# Mutating a minibinder against a halobacterial cupin

The target was a cupin from Halobacteria, possibly a single domain of it: MADSTEVDELVVTELSDTNSTAVEAGRTESVDLSDVSVTRATKEPEWGTDGDRGGAEPDYCQNAHDIYVVSGTLGLELDDGTRTEITAGCAATIPPGHSGWTVGDERLVYLEFDPSE

The starting binder had 92 residues: QHVNFENMSFTEFQQVAPEAIRRARRKGIPISDDQLRTLDAAQRAINDFHRAARFVKRHGLKGLEGTVERLKAIAATRFERGKAVARELLEQ

Modelled complex:
């Protein structure tokens, strides 16, 4: 059953600096639409821990993510040892048990889609 | 310094909370076990809500909306306490 096909109202909301949250290595901007929350994350080259996390890393993120990379490249390590890079123009579903970082010298910008609050 | 706790989303909190911990550790600010537990409880509750909501929507599981709403309410409560802790750590 595809209940998401029953959207009854147009909703348009701007992601903007007035709603943003920032810490040293990046910031986020988040808005709610009808059924989905959209977050734009901007991450500086320094963001994240290096990708050498081996079996000693205790803090893999346990949430799933649905993302679209706007610019830059997202480095990703899964808890099964898989490592990959997600480049601009790619959409991805990232399973629980992962860790991420900004690859290279280009700022990473991606959108994340989550259930509405 | 520019963290907007008043309008913070669950997703933003899950990004801010680990950074608050890392920053406190870099600056030598002690973090109590209660603070860590509070942040972890908030993150886990948000994870549980997100996972359940995605699962129910993906599989069209009518009748489980009440369970999703209960998880959301738990997440909201723990999130407020977690935000207070993150604020304490970032404002030192």
């Amino acid at each position: 059953m595809a209940d998401s096909t029953e959207v009854d109202e147009l909703v348009v909301t701007e992601l903007s600096d007035t709603n943003s949250t920032a810490v040293e290595a990046g910031r986020t901007e988040s808005v709610d639409l009808s059924d989905v929350s959209v977050t734009r994350a901007t991450k500086e080259p320094e963001w994240g821990t290096d990708g050498d996390r081996g079996g000693a890393e205790p803090d893999y993120c346990q949430n799933a993510h649905d993302i679209y990379v706007v610019s830059g490249t997202l480095g990703l390590e899964l808890d099964d040892g898989t490592r990959t890079e997600i480049t601009a123009g790619c959409a991805a579903t990232i399973p629980p048990g992962h860790s991420g970082w900004t690859v290279g010298d280009e700022r990473l910008v991606y959108l994340e889609f989550d259930p509405s609050e | 310094q520019h963290v907007n706790f008043e309008n913070m989303s669950f997703t933003e909190f899950q990004q801010v909370a680990p950074e608050a911990i890392r920053r406190a550790r870099r600056k030598g600010i002690p973090i109590s076990d209660d603070q860590l537990r509070t942040l972890d409880a908030a993150q886990r509750a948000i994870n549980d809500f997100h996972r359940a909501a995605r699962f129910v929507k993906r599989h069209g599981l009518k009748g489980l909306e009440g369970t999703v709403e209960r998880l959301k309410a738990i997440a909201a409560t723990r999130f407020e306490r977690g935000k207070a802790v993150a604020r304490e750590l970032l404002e030192q």

The site lay across the target's strands and adjoining loops. Binder helix 1 crossed target V23, T28, S30 and T39, helix 2 rested on target N63, D114 and P115, and helix 3 reached the target's last residue, E117. With E24, D114 and E117 in it, this target surface was distinctly acidic.

All structures and effects here were computed, and none was measured experimentally.

## Step 1: E12->T

With E12->T, predicted binding came out stronger than for the starting design. In helix 1, the glutamate had lain against target T28 and S30, hydrogen bonding to T28. Threonine kept that bond with a shorter, neutral side chain, which plausibly suited an acidic target. Binder N47 gained a hydrogen bond to target N63, though the binder's N-terminus lost contacts with target T21 and A22. This became the running best.

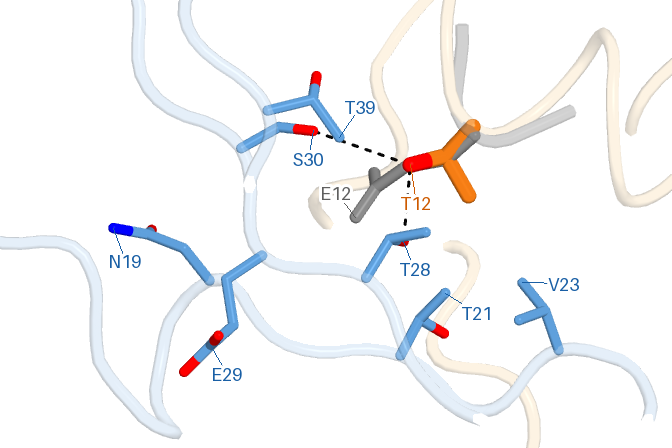
E12->T near target T21, T28 and S30, with the old side chain gray, the new one orange and target residues blue. These views use one predicted model apiece and draw its polar contacts as dashes; the text counts only contacts that most of the models share.

## Step 2: A76->R

With the running best as the baseline, A76->R raised predicted affinity. The helix 3 alanine had made no lasting contact, whereas arginine reached the backbone of target E117 and hydrogen bonded to it. A long, positive side chain is a natural partner for an acidic chain end, which may explain the gain. The mutation was carried forward with E12->T.

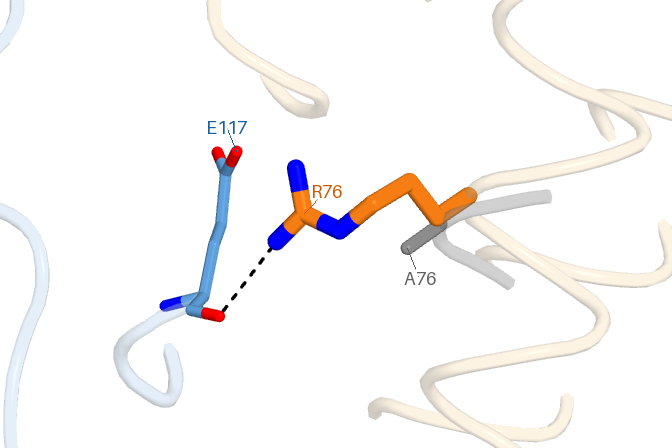
A76->R beside target E117.

## Step 3: N7->S

The N7->S variant kept its predicted affinity. In the binder's N-terminal loop, asparagine had hydrogen bonded to the backbone of target T18, while the shorter serine only grazed target N19. A new bond from binder H2 to the backbone of target S20 may have compensated. N7 stayed.

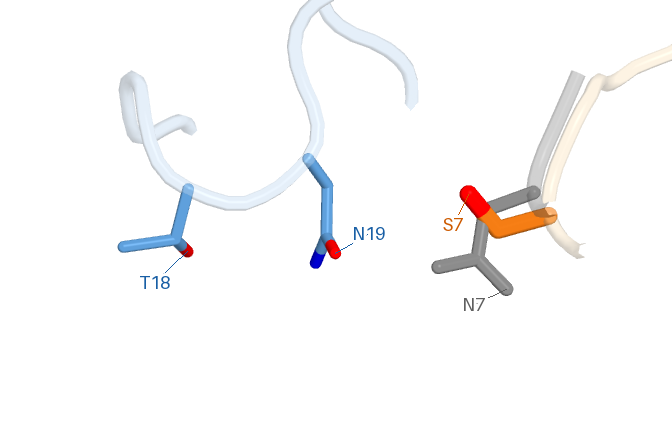
N7->S with target T18 and N19.

## Step 4: S9->G + T12->Y

S9->G + T12->Y seemed to diminish modelled affinity sharply. Binder S9, just ahead of helix 1, had hydrogen bonded to target S30, and binder T12 to target T28 and S30. The variant could not be placed reliably on the target, so its contacts were unknown. Glycine removes a hydroxyl and loosens the backbone, while tyrosine might crowd the strands; either could have been responsible. Both were dropped.

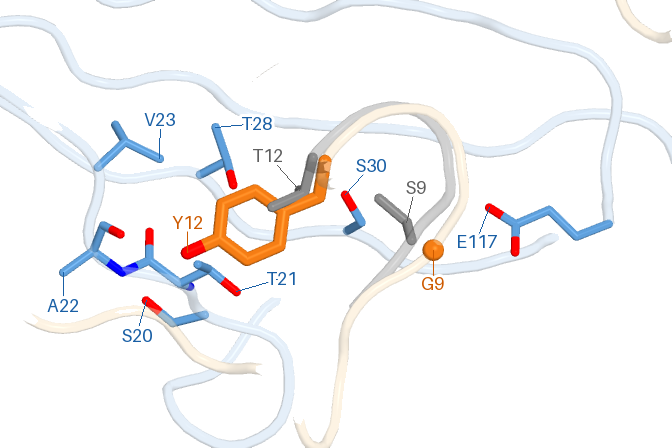
S9->G + T12->Y laid onto the earlier design's pose, near target T21, T28, S30 and E117.

## Step 5: H50->N + R76->P

For H50->N + R76->P, the predicted call was reduced binding. Histidine in helix 2 had hydrogen bonded to target N63 and leaned on target D114 and P115; asparagine retained only the P115 contact. Proline gave up arginine's bond to target E117 and is also prone to distort helices. The two effects could not be separated, and neither mutation was kept.

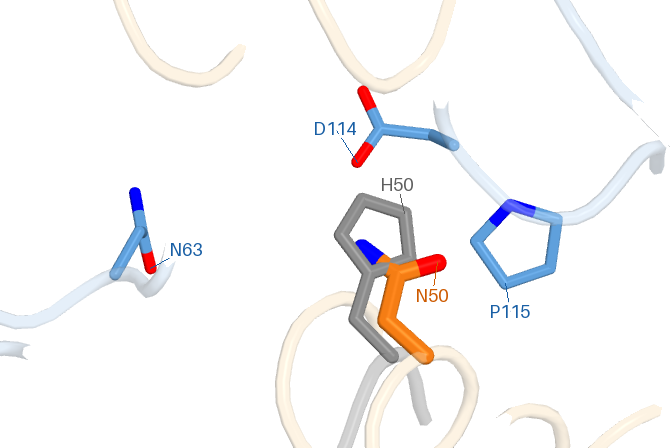
H50->N with target N63, D114 and P115.

## Step 6: T11->N + K57->Y

With T11->N + K57->Y, computed binding was about equal to the running best. Asparagine in helix 1 preserved threonine's contact with target T39 and its hydrogen bond to target D114, adding one to target E112. In helix 2, lysine had only skimmed target D35, and tyrosine found no regular partner. Bonds lost elsewhere, to target S30 and N63, may have offset the addition. The pair was set aside.

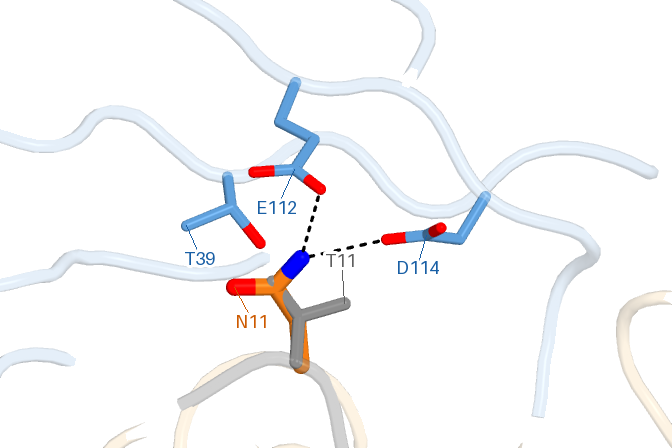
T11->N among target T39, E112 and D114.

## Step 7: R26->Y

Relative to the running best, R26->Y kept predicted affinity at baseline. The helix 1 arginine had formed a salt bridge with target E24, and tyrosine put nothing in its place. Either that bridge was worth little, as is common near solvent, or a new one between binder R54 and target D66 balanced it. R26 remained.

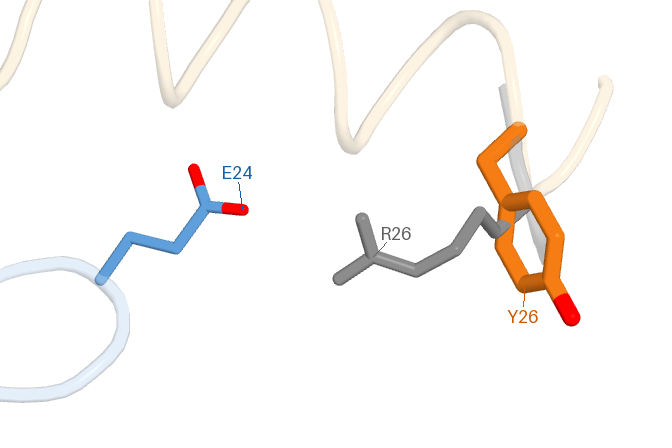
R26->Y and target E24.

## Step 8: F10->L + T11->N

The F10->L + T11->N variant lost a great deal of predicted affinity. At the start of helix 1, leucine still touched target E117 and kept the backbone hydrogen bond to it. Asparagine now bonded to target T39 instead of D114, and bonds from binder T12 to target S30 and binder Q14 to target N63 disappeared. Since T11->N had been tolerated in step 6, losing the aromatic ring was a reasonable suspect, but F10->L was never tested alone. Both were rejected.

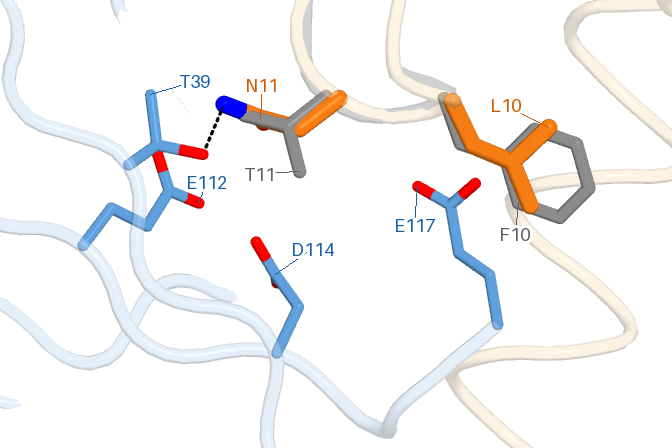
F10->L + T11->N with target T39, E112, D114 and E117.

## Step 9: N7->E

N7->E appeared to leave computed affinity intact. Like serine before it, glutamate gave up the bond to the backbone of target T18 and merely brushed target N19. Together, the two results suggested that this loop side chain contributed little. The running best was unchanged.

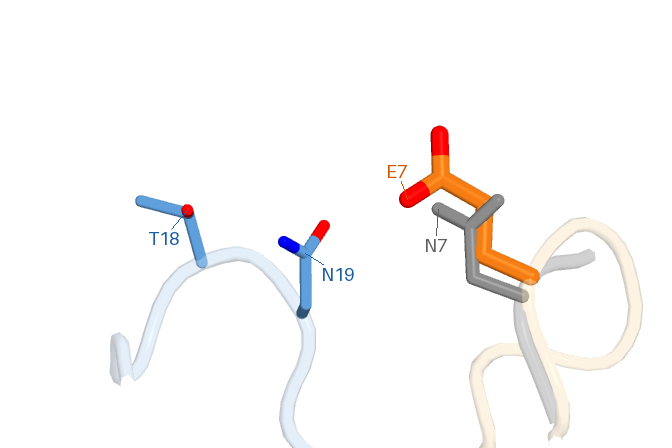
N7->E next to target T18 and N19.

## Step 10: Q1->S

The prediction for Q1->S was essentially no effect on binding. Glutamine had rested on target V23, while serine made only glancing contact with target A22. Chain ends are often mobile, which could make such packing cheap to lose. Q1 was retained.

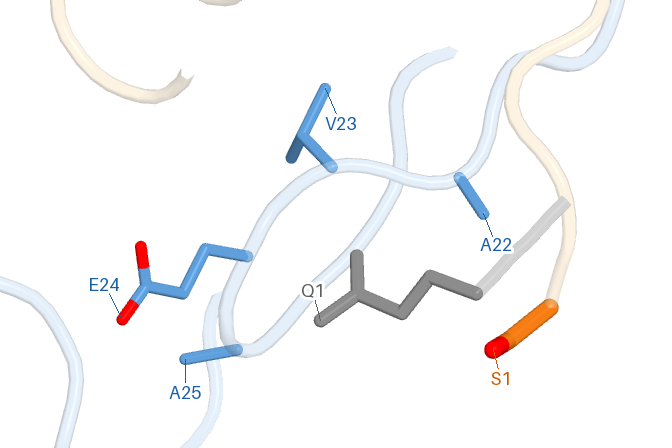
Q1->S near target A22 and V23.

## Step 11: H50->Y + A53->Y

With H50->Y + A53->Y, predicted binding came out level with the running best. Binder Y50 still covered target D114 and P115 but lacked histidine's hydrogen bond to target N63. Binder Y53 touched target P115 just as alanine had. This face of helix 2 apparently had room for rings without rewarding them, and the pair was not adopted.

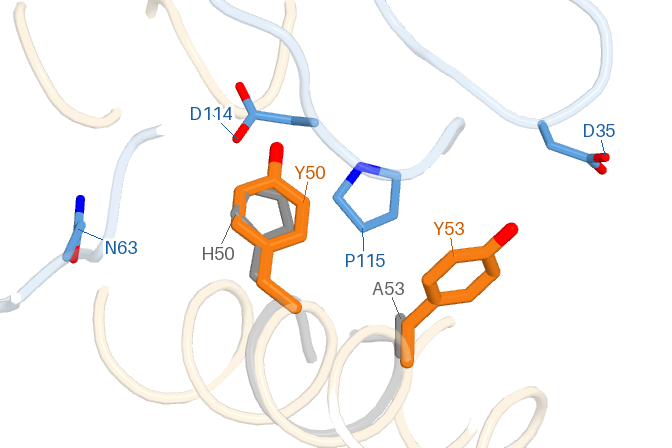
H50->Y + A53->Y around target N63, D114 and P115.

## Step 12: S9->D

Against the running best, S9->D greatly lowered predicted affinity. Serine's hydrogen bond to target S30 was lost, and the new carboxylate sat close to target E117. Repulsion on top of a missing bond was the likely cause, and binder Q15 also lost its bond to target K43. As a single mutation, this tied the sensitivity directly to position 9. Serine stayed.

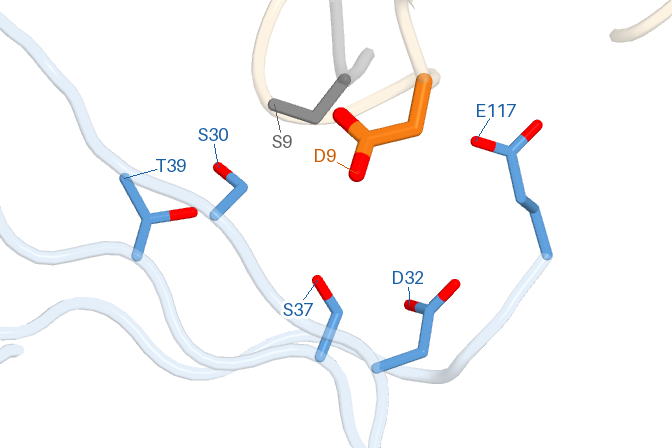
S9->D with target S30, D32 and E117.

## Step 13: F49->Y + R54->L

The F49->Y + R54->L variant lost affinity in the model. Both original helix 2 residues had pressed against target P115, and arginine had also made a salt bridge with target D114 and hydrogen bonds to target N63 and the A64 backbone. Leucine cannot make those polar interactions and scarcely reached P115, while tyrosine held no consistent contact. The binder shifted, losing helix 1 packing at target T39 and the loop's bond to target S30. Neither mutation could be blamed alone, and both were discarded.

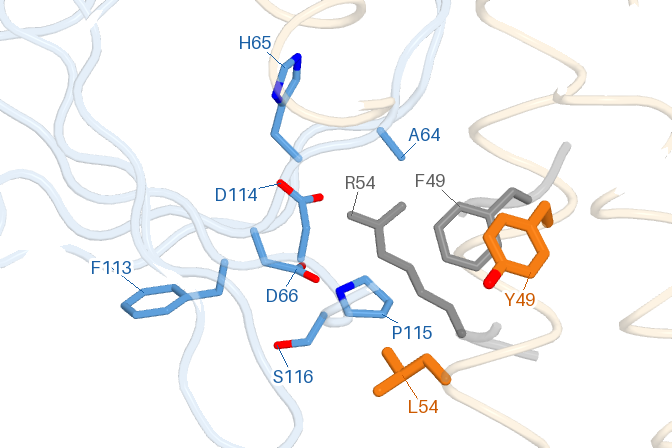
F49->Y + R54->L near target A64, D66, D114 and P115.

## Step 14: T12->M + Q14->S

T12->M + Q14->S seemed to preserve predicted affinity. Methionine exchanged threonine's hydrogen bonds to target T28 and S30 for packing across target S20, T21 and S30. Serine, also in helix 1, lost glutamine's bond to target N63. Broader packing may have made up for the lost polar contacts. Neither mutation went forward.

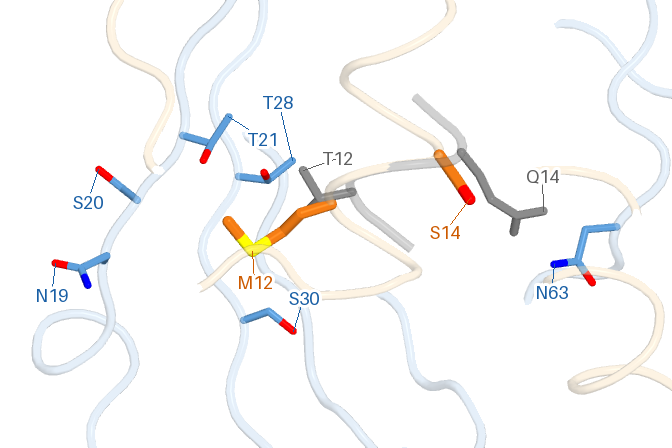
T12->M + Q14->S with target S20, T21, T28, S30 and N63.

## Step 15: E19->N

For E19->N, the computed verdict was no real change in binding. This helix 1 side chain moved its contact from target V23 to target E24. Removing a negative charge there might have helped, but binder R26 lost its salt bridge to E24, and binder K72 its bond to the backbone of target E117. The mutation was not kept.

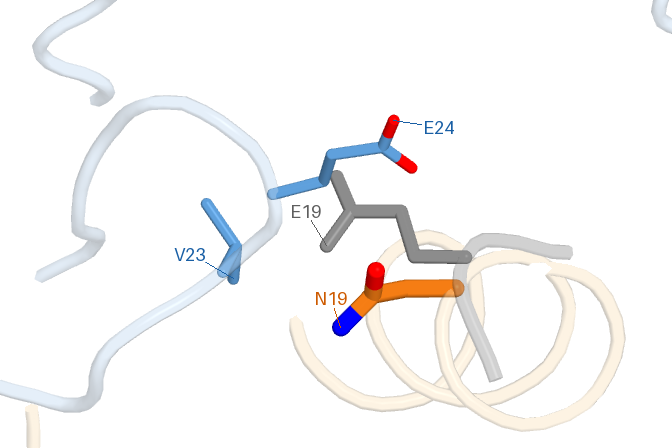
E19->N beside target V23 and E24.

## Step 16: H50->R

With H50->R, modelled binding roughly matched the running best. Arginine stayed against target D114 and P115 and formed salt bridges with target D114 and E117. However, histidine's bond to target N63 went, as did binder K72's bond to the E117 backbone. With binder R54, K72 and R76 already serving this acidic stretch, more positive charge may have been redundant. H50 remained.

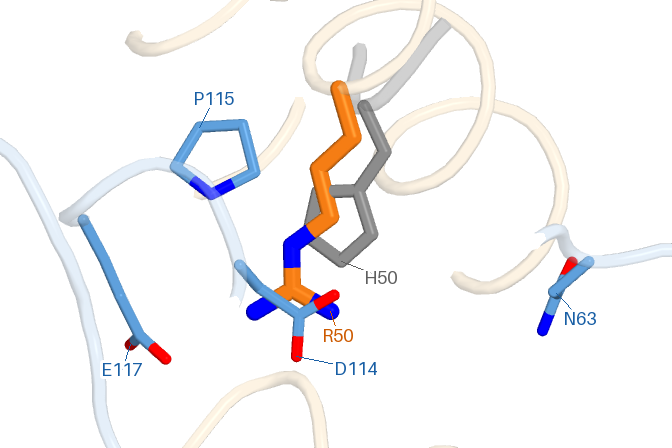
H50->R among target N63, D114, P115 and E117.

## Step 17: E19->Y

Compared with the running best, E19->Y raised predicted affinity. Glutamate had touched only target V23, whereas tyrosine spread over target A22, V23 and E24. Binder V3 and Q15 also gained contacts on that stretch, although hydrogen bonds to target N63 were lost. Because neutral asparagine had brought no gain, the ring's wider surface was a likelier explanation than charge removal alone. E19->Y joined the running best.

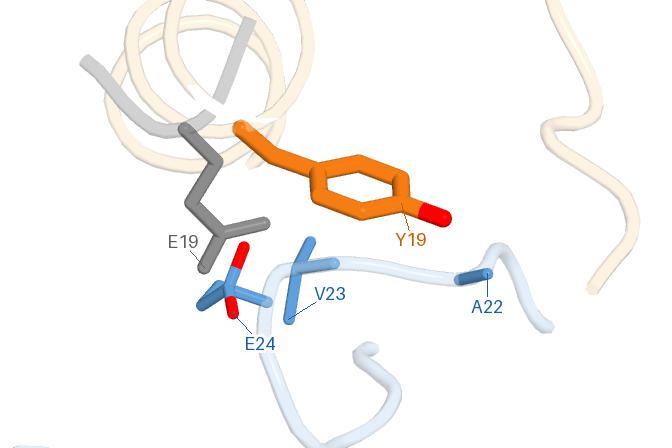
E19->Y with target A22, V23 and E24.

## Step 18: F10->Y

The F10->Y variant was predicted to lose affinity. Tyrosine kept the same packing and backbone hydrogen bond with target E117, so the local contacts did not explain the drop. Elsewhere, binder Y19 lost touch with target A22. The added hydroxyl may have been awkward to accommodate, but that was only a guess. F10 stayed.

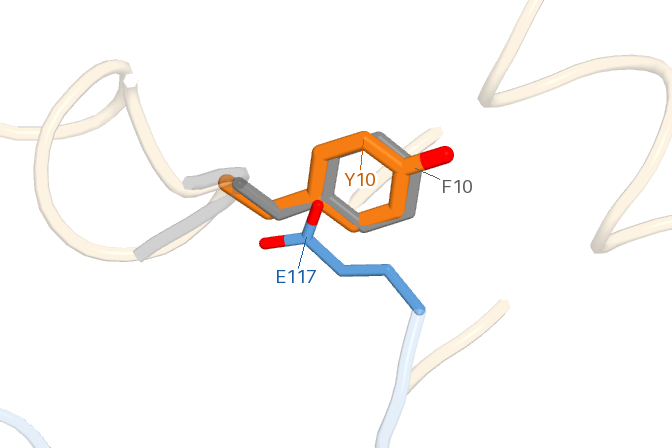
F10->Y next to target E117.

## Step 19: T12->Q + Y19->W

T12->Q + Y19->W seemed to enhance predicted affinity. Glutamine kept threonine's contact with target T21 and its bond to target T28, traded the bond to target S30 for packing, and hydrogen bonded to the backbone of target N19 and T28. Tryptophan covered target A22, V23 and E24 as tyrosine had, with a larger ring system. Binder N4 also gained bonds to the backbone of target T18 and S20. Longer polar reach and more aromatic surface could both have helped, and the pair was kept together.

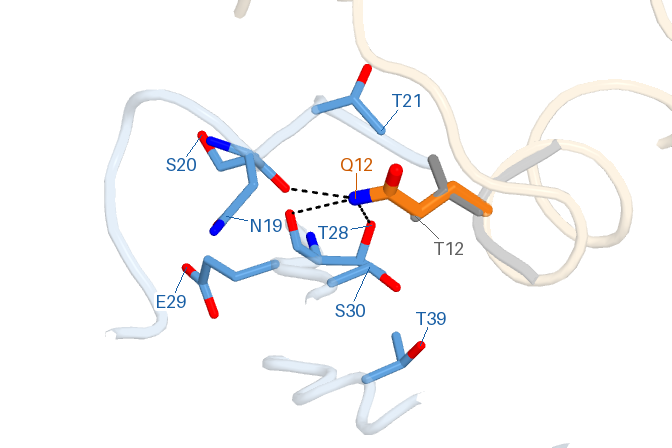
T12->Q among target N19, T21, T28 and S30.

## The resulting binder

The best design carried E12->Q + E19->W + A76->R relative to the start and was predicted to bind far more strongly.

Its sequence was: QHVNFENMSFTQFQQVAPWAIRRARRKGIPISDDQLRTLDAAQRAINDFHRAARFVKRHGLKGLEGTVERLKAIARTRFERGKAVARELLEQ

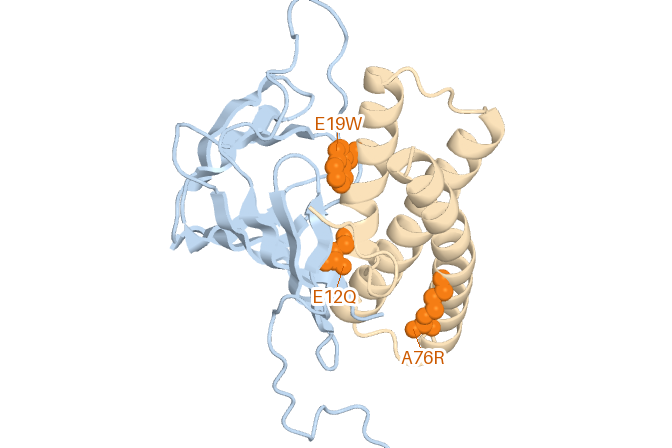
The final complex, with the target pale blue, the binder pale orange and side chains differing from the start as orange spheres.

## What this target wanted

Along the target's strands, the predictions favored a neutral hydrogen bonding side chain at binder position 12, either threonine or, alongside W19, glutamine. At position 19 they favored a broad aromatic ring over target A22 to E24. Binder S9 and F10 were best left alone, with serine bonding to target S30 and phenylalanine against target E117, while neighboring binder T11 bonded to target D114.

At the target's acidic C-terminus, they favored arginine at binder position 76, reaching the E117 backbone, and keeping binder F49 and R54 around target D114 and P115. Binder positions 1, 7 and 26 tolerated the replacements tried, and position 50 accepted arginine or, in a pair, tyrosine without benefit.

The predictions argued against aspartate at binder position 9 and tyrosine at 10. They also disfavored S9->G + T12->Y, F10->L + T11->N, H50->N + R76->P and F49->Y + R54->L, though each of those warnings applied only to the pair.